# Nanobody mutations at the interface with an ATP-binding protein

Target, an ATP-binding protein: MTDADGQRDESGSGPVSIGRMTLYPEPESVARARRWFRKFLDPYDLSCSLDDCVLMISELVTNAILYGEAEDEWRVRVEWWRVNEALRVDVHNPGFPAHVRMRQPTADEAHGRGLCLVNELSDSWSAGPSPFGGTVVSFLVDGAWKS

Starting nanobody, numbered sequentially along the chain: QVQLQESGGGLVQAGGSLRLSCAASGGTSSIFEMAWFRQAPGKAREFAAGIDTVDSYTDYEDSVKGRFTISRDNAKNTMYLQMNSLKPEDTAVYYCAAAVPGEAGRMSEAESYTYWGKGTQVTVSS

The two are predicted to dock like this:
């Protein structure tokens, strides 16, 4: 495994890192995230809707920018993974730390956090503490990869 | 590795036009944004124009807006800068730059760009 790229040993059964990006916490970064994600995934054979994934990333990055808090310069971090037949996308922000647990949120929680599109379009999503500080919000799309 | 080759520079009279080209080769599928930067003697390198490779969003430094037009031919992996109404203050070495995804960046900032050409001289005489 190279430092942060997520290369795994050949016997691994865990998530495989496909890519990542960091973004300044400013409105222009939402469009940049859409363009980068779309371009990066373009060579992959997807069974899922790339447009839907881009919409969900837009919603998550927008929420990170609006509700993220940190004392110093901070970045939104986006990582995407292959998990068996699923695509998982993690969006890290320095937002609401502490008592957040990784779990399946309810529809009411999605509405209250402004994540209605992620709730509607993903097969599951969750929120929890981020190892980079703050909160990570993740969505999963099952059956995302052809073959 | 991505390699960038500029062409089209030269000497031109004020009010004239030039068209710069930047041909990209190597791992060009990883290029998400391209830009022209310019550097006059004794000055810092500055952004002139940029374009992304996905939806053709463009941005321009204020002093060239309306006079310069950036475009890209995706089939040829070539970026162009059409420079019209040239002024002596446009005299500079013009550098092609290309960005790949990863670290936070802005289209107008040099540190956002991983690959750079060798530059082409543009000289505008009065």
């Amino acid at each position: 495994m190279t430092d942060a790229d997520g290369q795994r040993d050949e016997s691994g059964s865990g998530p495989v890192s496909i890519g990542r990006m960091t973004l300044y916490p400013e409105p222009e970064s939402v469009a940049r995230a859409r363009r980068w994600f779309r371009k990066f995934l373009d060579p992959y054979d997807l069974s899922c809707s790339l447009d839907d994934c881009v919409l969900m990333i837009s919603e998550l990055v927008t929420n990170a920018i609006l509700y993220g808090e940190a004392e110093d310069e901070w970045r939104v971090r986006v990582e995407w993974w292959r998990v068996n037949e699923a695509l998982r996308v993690d969006v890290h922000n320095p937002g609401f730390p502490a008592h957040v647990r990784m779990r399946q949120p309810t529809a009411d929680e999605a509405h209250g956090r402004g994540l209605c599109l992620v709730n509607e379009l993903s097969d599951s999503w969750s929120a929890g503490p981020s190892p980079f500080g703050g909160t990570v919000v993740s969505f999963l799309v099952d059956g995302a990869w052809k073959s | 590795q991505v390699q960038l080759q500029e062409s089209g520079g030269g000497l031109v009279q004020a009010g004239g036009s030039l068209r710069l080209s930047c041909a990209a080769s190597g791992g060009t599928s990883s290029i998400f944004e391209m830009a022209w930067f310019r550097q006059a003697p004794g000055k810092a390198r500055e952004f002139a124009a940029g374009i992304d490779t996905v939806d053709s969003y463009t941005d321009y430094e204020d002093s060239v807006k309306g006079r310069f037009t950036i475009s890209r031919d995706n089939a040829k992996n070539t970026m162009y800068l059409q420079m019209n109404s040239l002024k002596p203050e446009d005299t500079a070495v013009y550098y092609c730059a290309a960005a790949v995804p990863g670290e936070a960046g802005r289209m107008s900032e040099a540190e956002s760009y991983t690959y750079w050409g060798k530059g082409t001289q543009v000289t505008v005489s009065s």

All structures and binding effects here were computed rather than measured, and the predictions may be mistaken.

## CDR3 and CDR1 at the target's loop and helix

Round 1 mutated the binder's arginine 106 to alanine and glutamate 109 to valine, and the variant was far inferior to the starting design by the score. Arg106 had rested against Tyr24 and formed a salt bridge with Glu26, both in a target loop, while Glu109 only grazed Tyr24. No reliable pose emerged, plausibly because alanine has neither arginine's reach nor its charge.

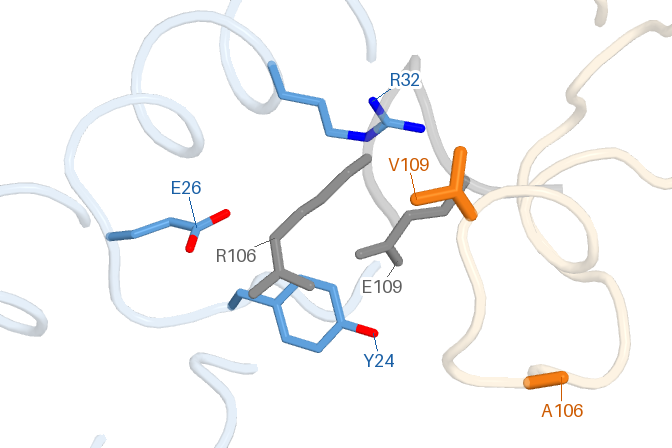
Arginine 106 to alanine and glutamate 109 to valine, overlaid on the earlier pose near target Tyr24 and Glu26, with old side chains gray, new ones orange and target residues blue. Dashes in these pictures mark polar contacts in a single prediction; the text counts only contacts that most of the models share.

Round 2, isoleucine 31 to valine with glycine 105 to glutamine, was superior by the score and became the incumbent. In CDR3, Gly105 had only skimmed target Tyr24 and Arg32. Gln105 made a backbone hydrogen bond to Arg32 and lay against Arg32 and Trp36 on the target's helix. In CDR1, Val31 lost isoleucine's marginal contact with target Lys39. Glutamine's added packing was the likelier benefit, although the mutations were not separated.

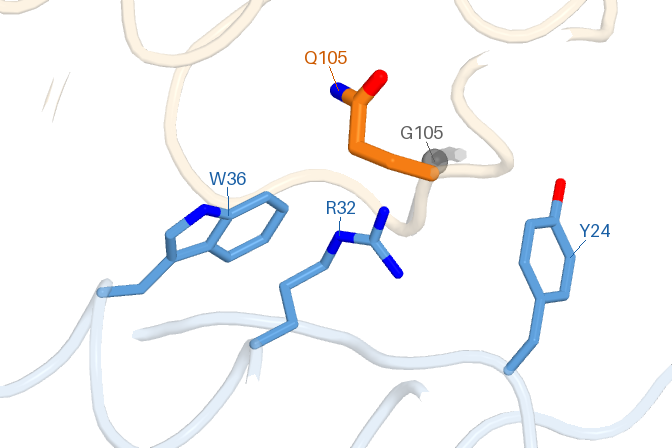
Glycine 105 to glutamine beside target Tyr24, Arg32 and Trp36.

In round 3, phenylalanine 32 to asparagine and glycine 102 to methionine gave a far inferior score. The binder's Phe32 had covered target Trp36, Lys39 and Phe40, and Gly102 had hydrogen-bonded to the target's strand at Thr22, backbone to backbone. The variant could not be placed with confidence. Small, polar asparagine probably replaced the ring poorly, and methionine may have hindered the strand pairing.

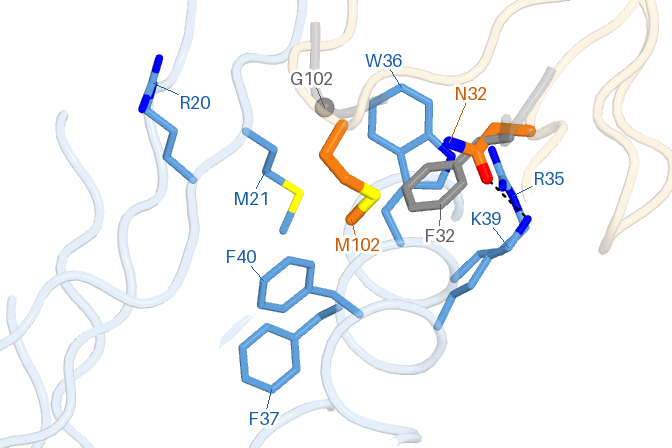
Phenylalanine 32 to asparagine and glycine 102 to methionine near target Met21, Trp36, Lys39 and Phe40.

Round 4 combined phenylalanine 32 to tyrosine with arginine 106 to serine, and the score put it far below the incumbent. Its pose was uncertain. Tyrosine preserved the kind of ring that had met target Trp36, whereas serine was too short to replace arginine against Tyr24 and could not form its salt bridge with Glu26. Serine was therefore the more suspect change.

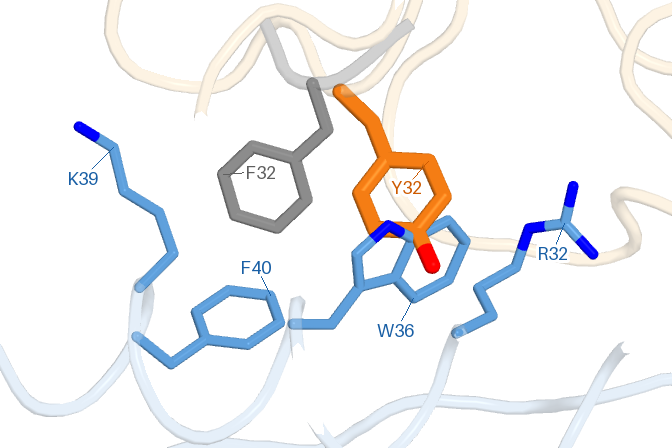
Phenylalanine 32 to tyrosine, overlaid on the earlier pose near target Trp36, Lys39 and Phe40.

## The helix face and the neighboring strand

For round 5, aspartate 55 to valine and alanine 104 to methionine were made together, with a far inferior result by the score. Asp55 in CDR2 had formed a salt bridge with target Arg35. Ala104 had hydrogen-bonded through its backbone to Thr22 and nestled against target Leu23, Tyr24 and Arg75. No dependable pose remained. Valine removed a complementary charge, and methionine may have been too large for alanine's place.

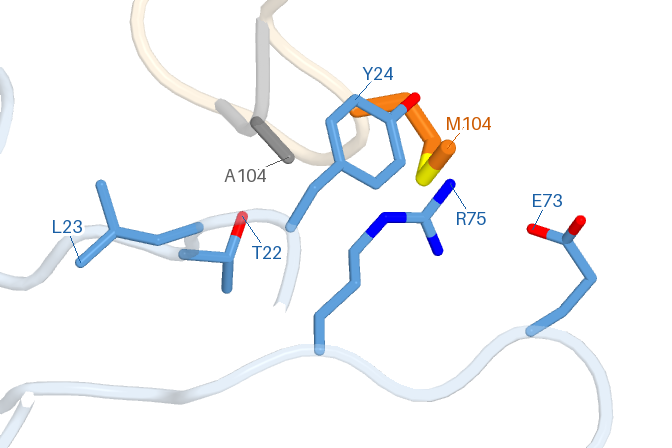
Alanine 104 to methionine, overlaid on the earlier pose near target Thr22, Leu23, Tyr24 and Arg75.

Round 6 paired phenylalanine 32 to tyrosine with proline 101 to glycine and was superior to the incumbent by the score, so both were carried forward. Tyr32 kept the contacts with target Trp36 and Lys39 but not Phe40. Gly101 gave up proline's packing on Phe40 and only brushed Trp36.

The gains appeared elsewhere: the binder's Val31 backbone and Thr53 hydrogen-bonded to target Lys39, and Tyr57 settled against Arg35. Glycine's flexibility may have let the loops seat differently, though neither mutation could be credited alone. Tyrosine's acceptance here strengthened the suspicion of serine in round 4.

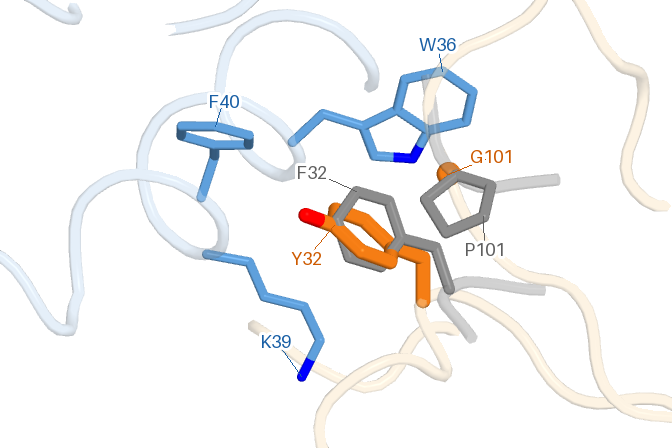
Phenylalanine 32 to tyrosine and proline 101 to glycine near target Trp36, Lys39 and Phe40.

Round 7 changed threonine 53 to valine and glutamine 105 to tyrosine, and fell far short of the new incumbent by the score. Valine, shaped like threonine but lacking its hydroxyl, lost the hydrogen bond to target Lys39. Tyr105 kept the backbone bond to Arg32 and the packing on Trp36, and also leaned on Arg32. However, the pose shifted: the binder's Glu33 lost its salt bridge with Arg32, and Val54 and Tyr57 no longer packed against Arg35. The local gain apparently did not offset these losses.

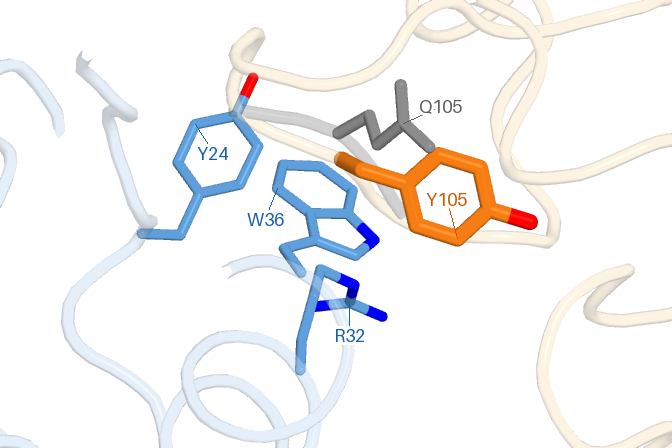
Glutamine 105 to tyrosine beside target Tyr24, Arg32 and Trp36.

In round 8, glycine 101 to tyrosine and glutamate 103 to serine proved far inferior by the score. Gly101 had made little contact with target Trp36, and Glu103 had hydrogen-bonded to Thr22. The variant had no trustworthy pose. A large ring may have disturbed the CDR3 conformation, or serine may have been too short to keep the bond.

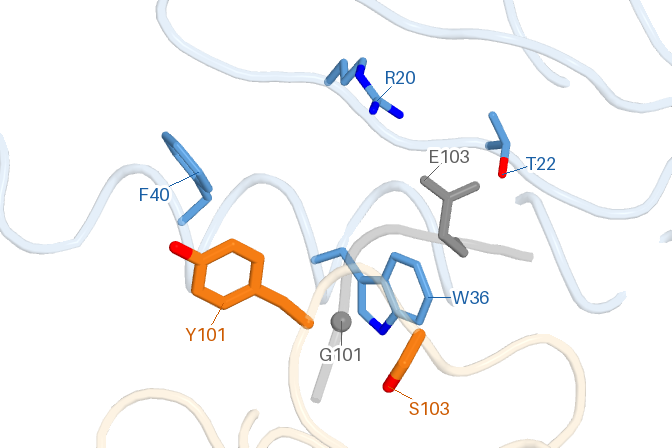
Glycine 101 to tyrosine and glutamate 103 to serine, overlaid on the earlier pose near target Thr22, Trp36 and Phe40.

Round 9, tyrosine 57 to glutamate with glycine 102 to lysine, also scored as far inferior. Tyr57 had lain against target Arg35, and Gly102 had paired with the Thr22 backbone. Although glutamate could in principle attract Arg35, no confident placement was found. Losing the ring, or adding a long cation near target Arg20, may have been responsible.

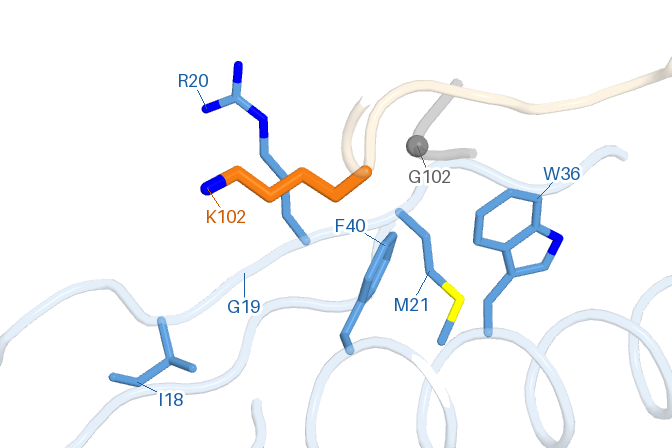
Glycine 102 to lysine near target Arg20, Met21, Trp36 and Phe40.

## CDR2 and CDR3 at Lys39, Thr22 and Glu26

With threonine 53 to proline and arginine 106 to lysine, round 10 was far inferior to the incumbent by the score. The pose became unreliable. Proline could not supply threonine's hydroxyl to target Lys39 and may have constrained CDR2. Lysine kept the charge that had attracted Glu26 but lacked arginine's flat guanidinium group, which suits aromatic neighbors such as Tyr24. Whether lysine alone would have been tolerated remained unknown.

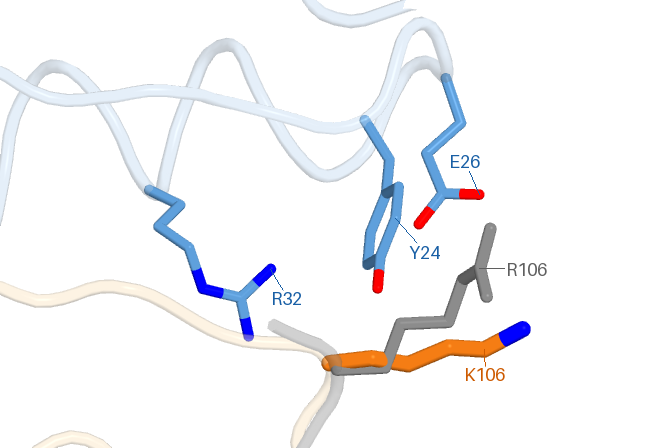
Arginine 106 to lysine, overlaid on the earlier pose near target Tyr24 and Glu26.

Round 11 introduced threonine 53 to glutamate and glycine 102 to glutamine, and the score judged it far inferior. Despite its opposite charge, Glu53 scarcely reached target Lys39, and the hydrogen bond was lost. Gln102 retained the backbone bond to Thr22 and added packing on target Met21 and Phe40, so a side chain could fit here. The binder's Ala104 gained contact with Arg75, but Tyr57 left Arg35. The weakened CDR2 contacts probably mattered more than the additions in CDR3.

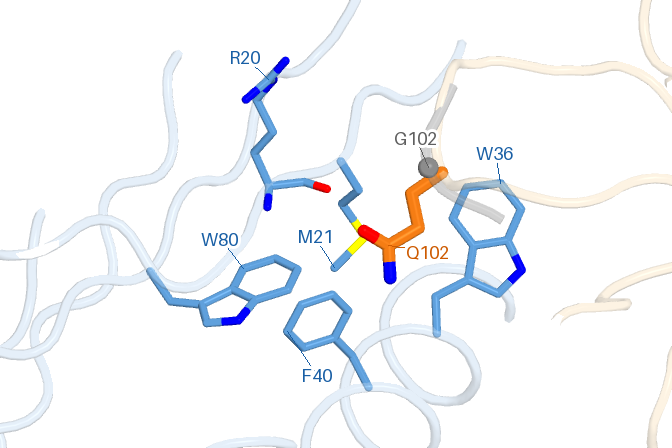
Glycine 102 to glutamine near target Arg20, Met21, Trp36 and Phe40.

The mutations of round 12, glutamate 103 to tyrosine and glutamine 105 to asparagine, yielded a far inferior score. Glu103 had hydrogen-bonded to target Thr22, while Gln105 had bonded to Arg32 and rested on Trp36. No convincing pose was obtained. Asparagine, one methylene shorter, may not have reached Trp36, and tyrosine may have fitted poorly beside the strand.

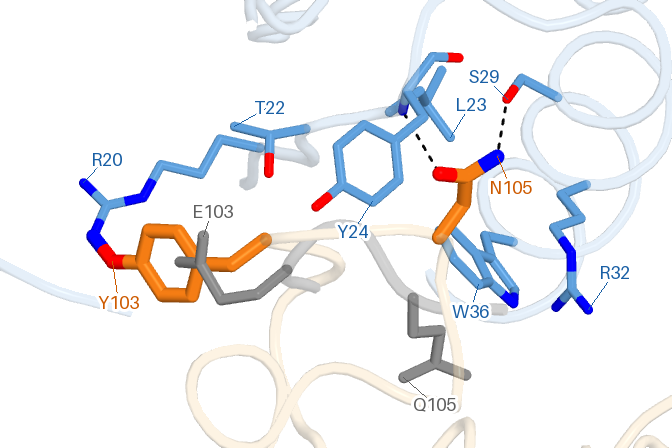
Glutamate 103 to tyrosine and glutamine 105 to asparagine near target Thr22, Arg32 and Trp36.

## The Tyr24 loop and the flanks of the helix

Round 13 took serine 29 to lysine and arginine 106 to leucine, and was far inferior by the score. Ser29 in CDR1 had been in only faint contact with target Lys39, so lysine there risked charge repulsion. Leucine could offer Tyr24 a nonpolar surface but could not pair with Glu26. Either effect might explain why the pose was unresolved.

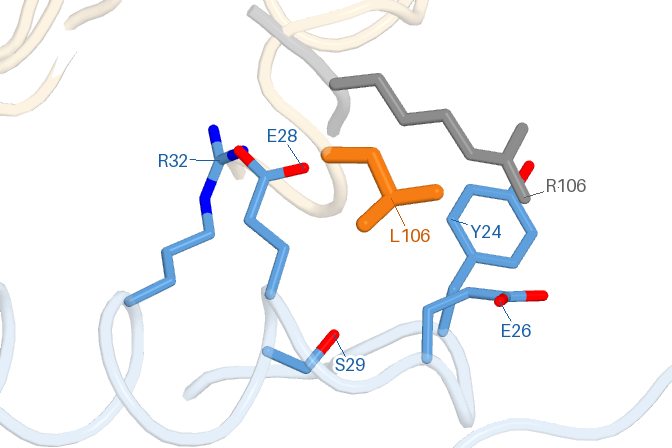
Arginine 106 to leucine near target Tyr24, Glu26 and Arg32.

In round 14, tyrosine 32 to asparagine and arginine 106 to glutamate left the design far inferior by the score. Asparagine removed the ring that had lain on target Trp36 and Lys39, and glutamate put a negative charge where arginine had paired with Glu26. Both changes plausibly contributed to the lack of a reliable pose.

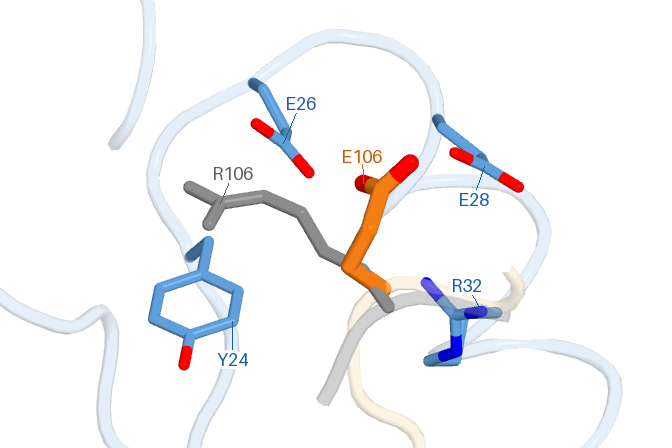
Arginine 106 to glutamate, overlaid on the earlier pose near target Tyr24, Glu26 and Glu28.

Round 15 tested threonine 53 to proline with arginine 106 to tyrosine, and the score placed it far beneath the incumbent. Tyrosine might have stacked on target Tyr24, but it could not replace the Glu26 salt bridge, and proline again removed the hydroxyl that had met Lys39. As in round 10, the variant could not be positioned confidently, and the shared proline might have accounted for both results.

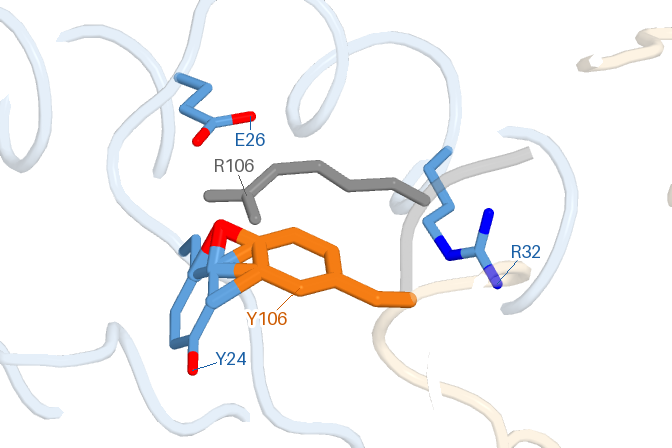
Arginine 106 to tyrosine near target Tyr24, Glu26 and Arg32.

Round 16, glycine 101 to glutamate with glutamate 109 to phenylalanine, was far inferior by the score. Gly101 had only grazed target Trp36, and Glu109 had no persistent contact with the target, yet the pose was no longer dependable. The contacts did not explain this result, though a change in CDR3 shape was possible.

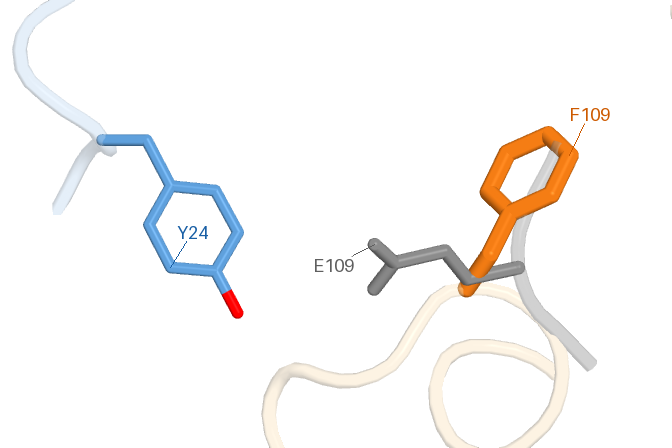
Glutamate 109 to phenylalanine, overlaid on the earlier pose near target Tyr24.

## The overall interface

The best design was that of round 6. It carried isoleucine 31 to valine, phenylalanine 32 to tyrosine, proline 101 to glycine and glycine 105 to glutamine. It was far superior to the start by the score, and its interface was predicted with confidence.

Final nanobody: QVQLQESGGGLVQAGGSLRLSCAASGGTSSVYEMAWFRQAPGKAREFAAGIDTVDSYTDYEDSVKGRFTISRDNAKNTMYLQMNSLKPEDTAVYYCAAAVGGEAQRMSEAESYTYWGKGTQVTVSS

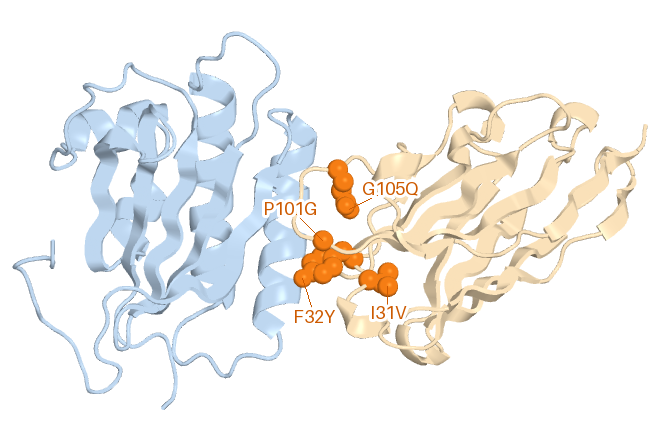
The whole final complex, with the target pale blue, the binder pale orange and side chains that differ from the start as orange spheres.

Because mutations were always paired, the preferences at individual positions are inferences. Along the target's helix, the predictions favored an aromatic binder residue at 32 against Trp36 and Lys39, and glutamine at 105 against Trp36. Target Lys39 took hydrogen bonds from the binder's Thr53 and the backbone of Val31. The binder's acidic Glu33 paired with target Arg32 and Arg35, and Asp52 with Arg35, around which Val54, Asp55 and Tyr57 also packed.

At the target's strand and loop, the predictions favored small Gly102 and Ala104 bonded to the Thr22 backbone, Glu103 hydrogen-bonded to the same residue, and flexible glycine at 101. They also favored Arg106, long and positive, against target Tyr24 and Glu26; every variant that replaced it lacked a reliable pose. The changes to avoid, by these predictions, were replacing Arg106 or Thr53, removing the ring at 32, enlarging positions 101, 102 or 104, and gaining local packing at the expense of the contacts around target Arg35 and Lys39.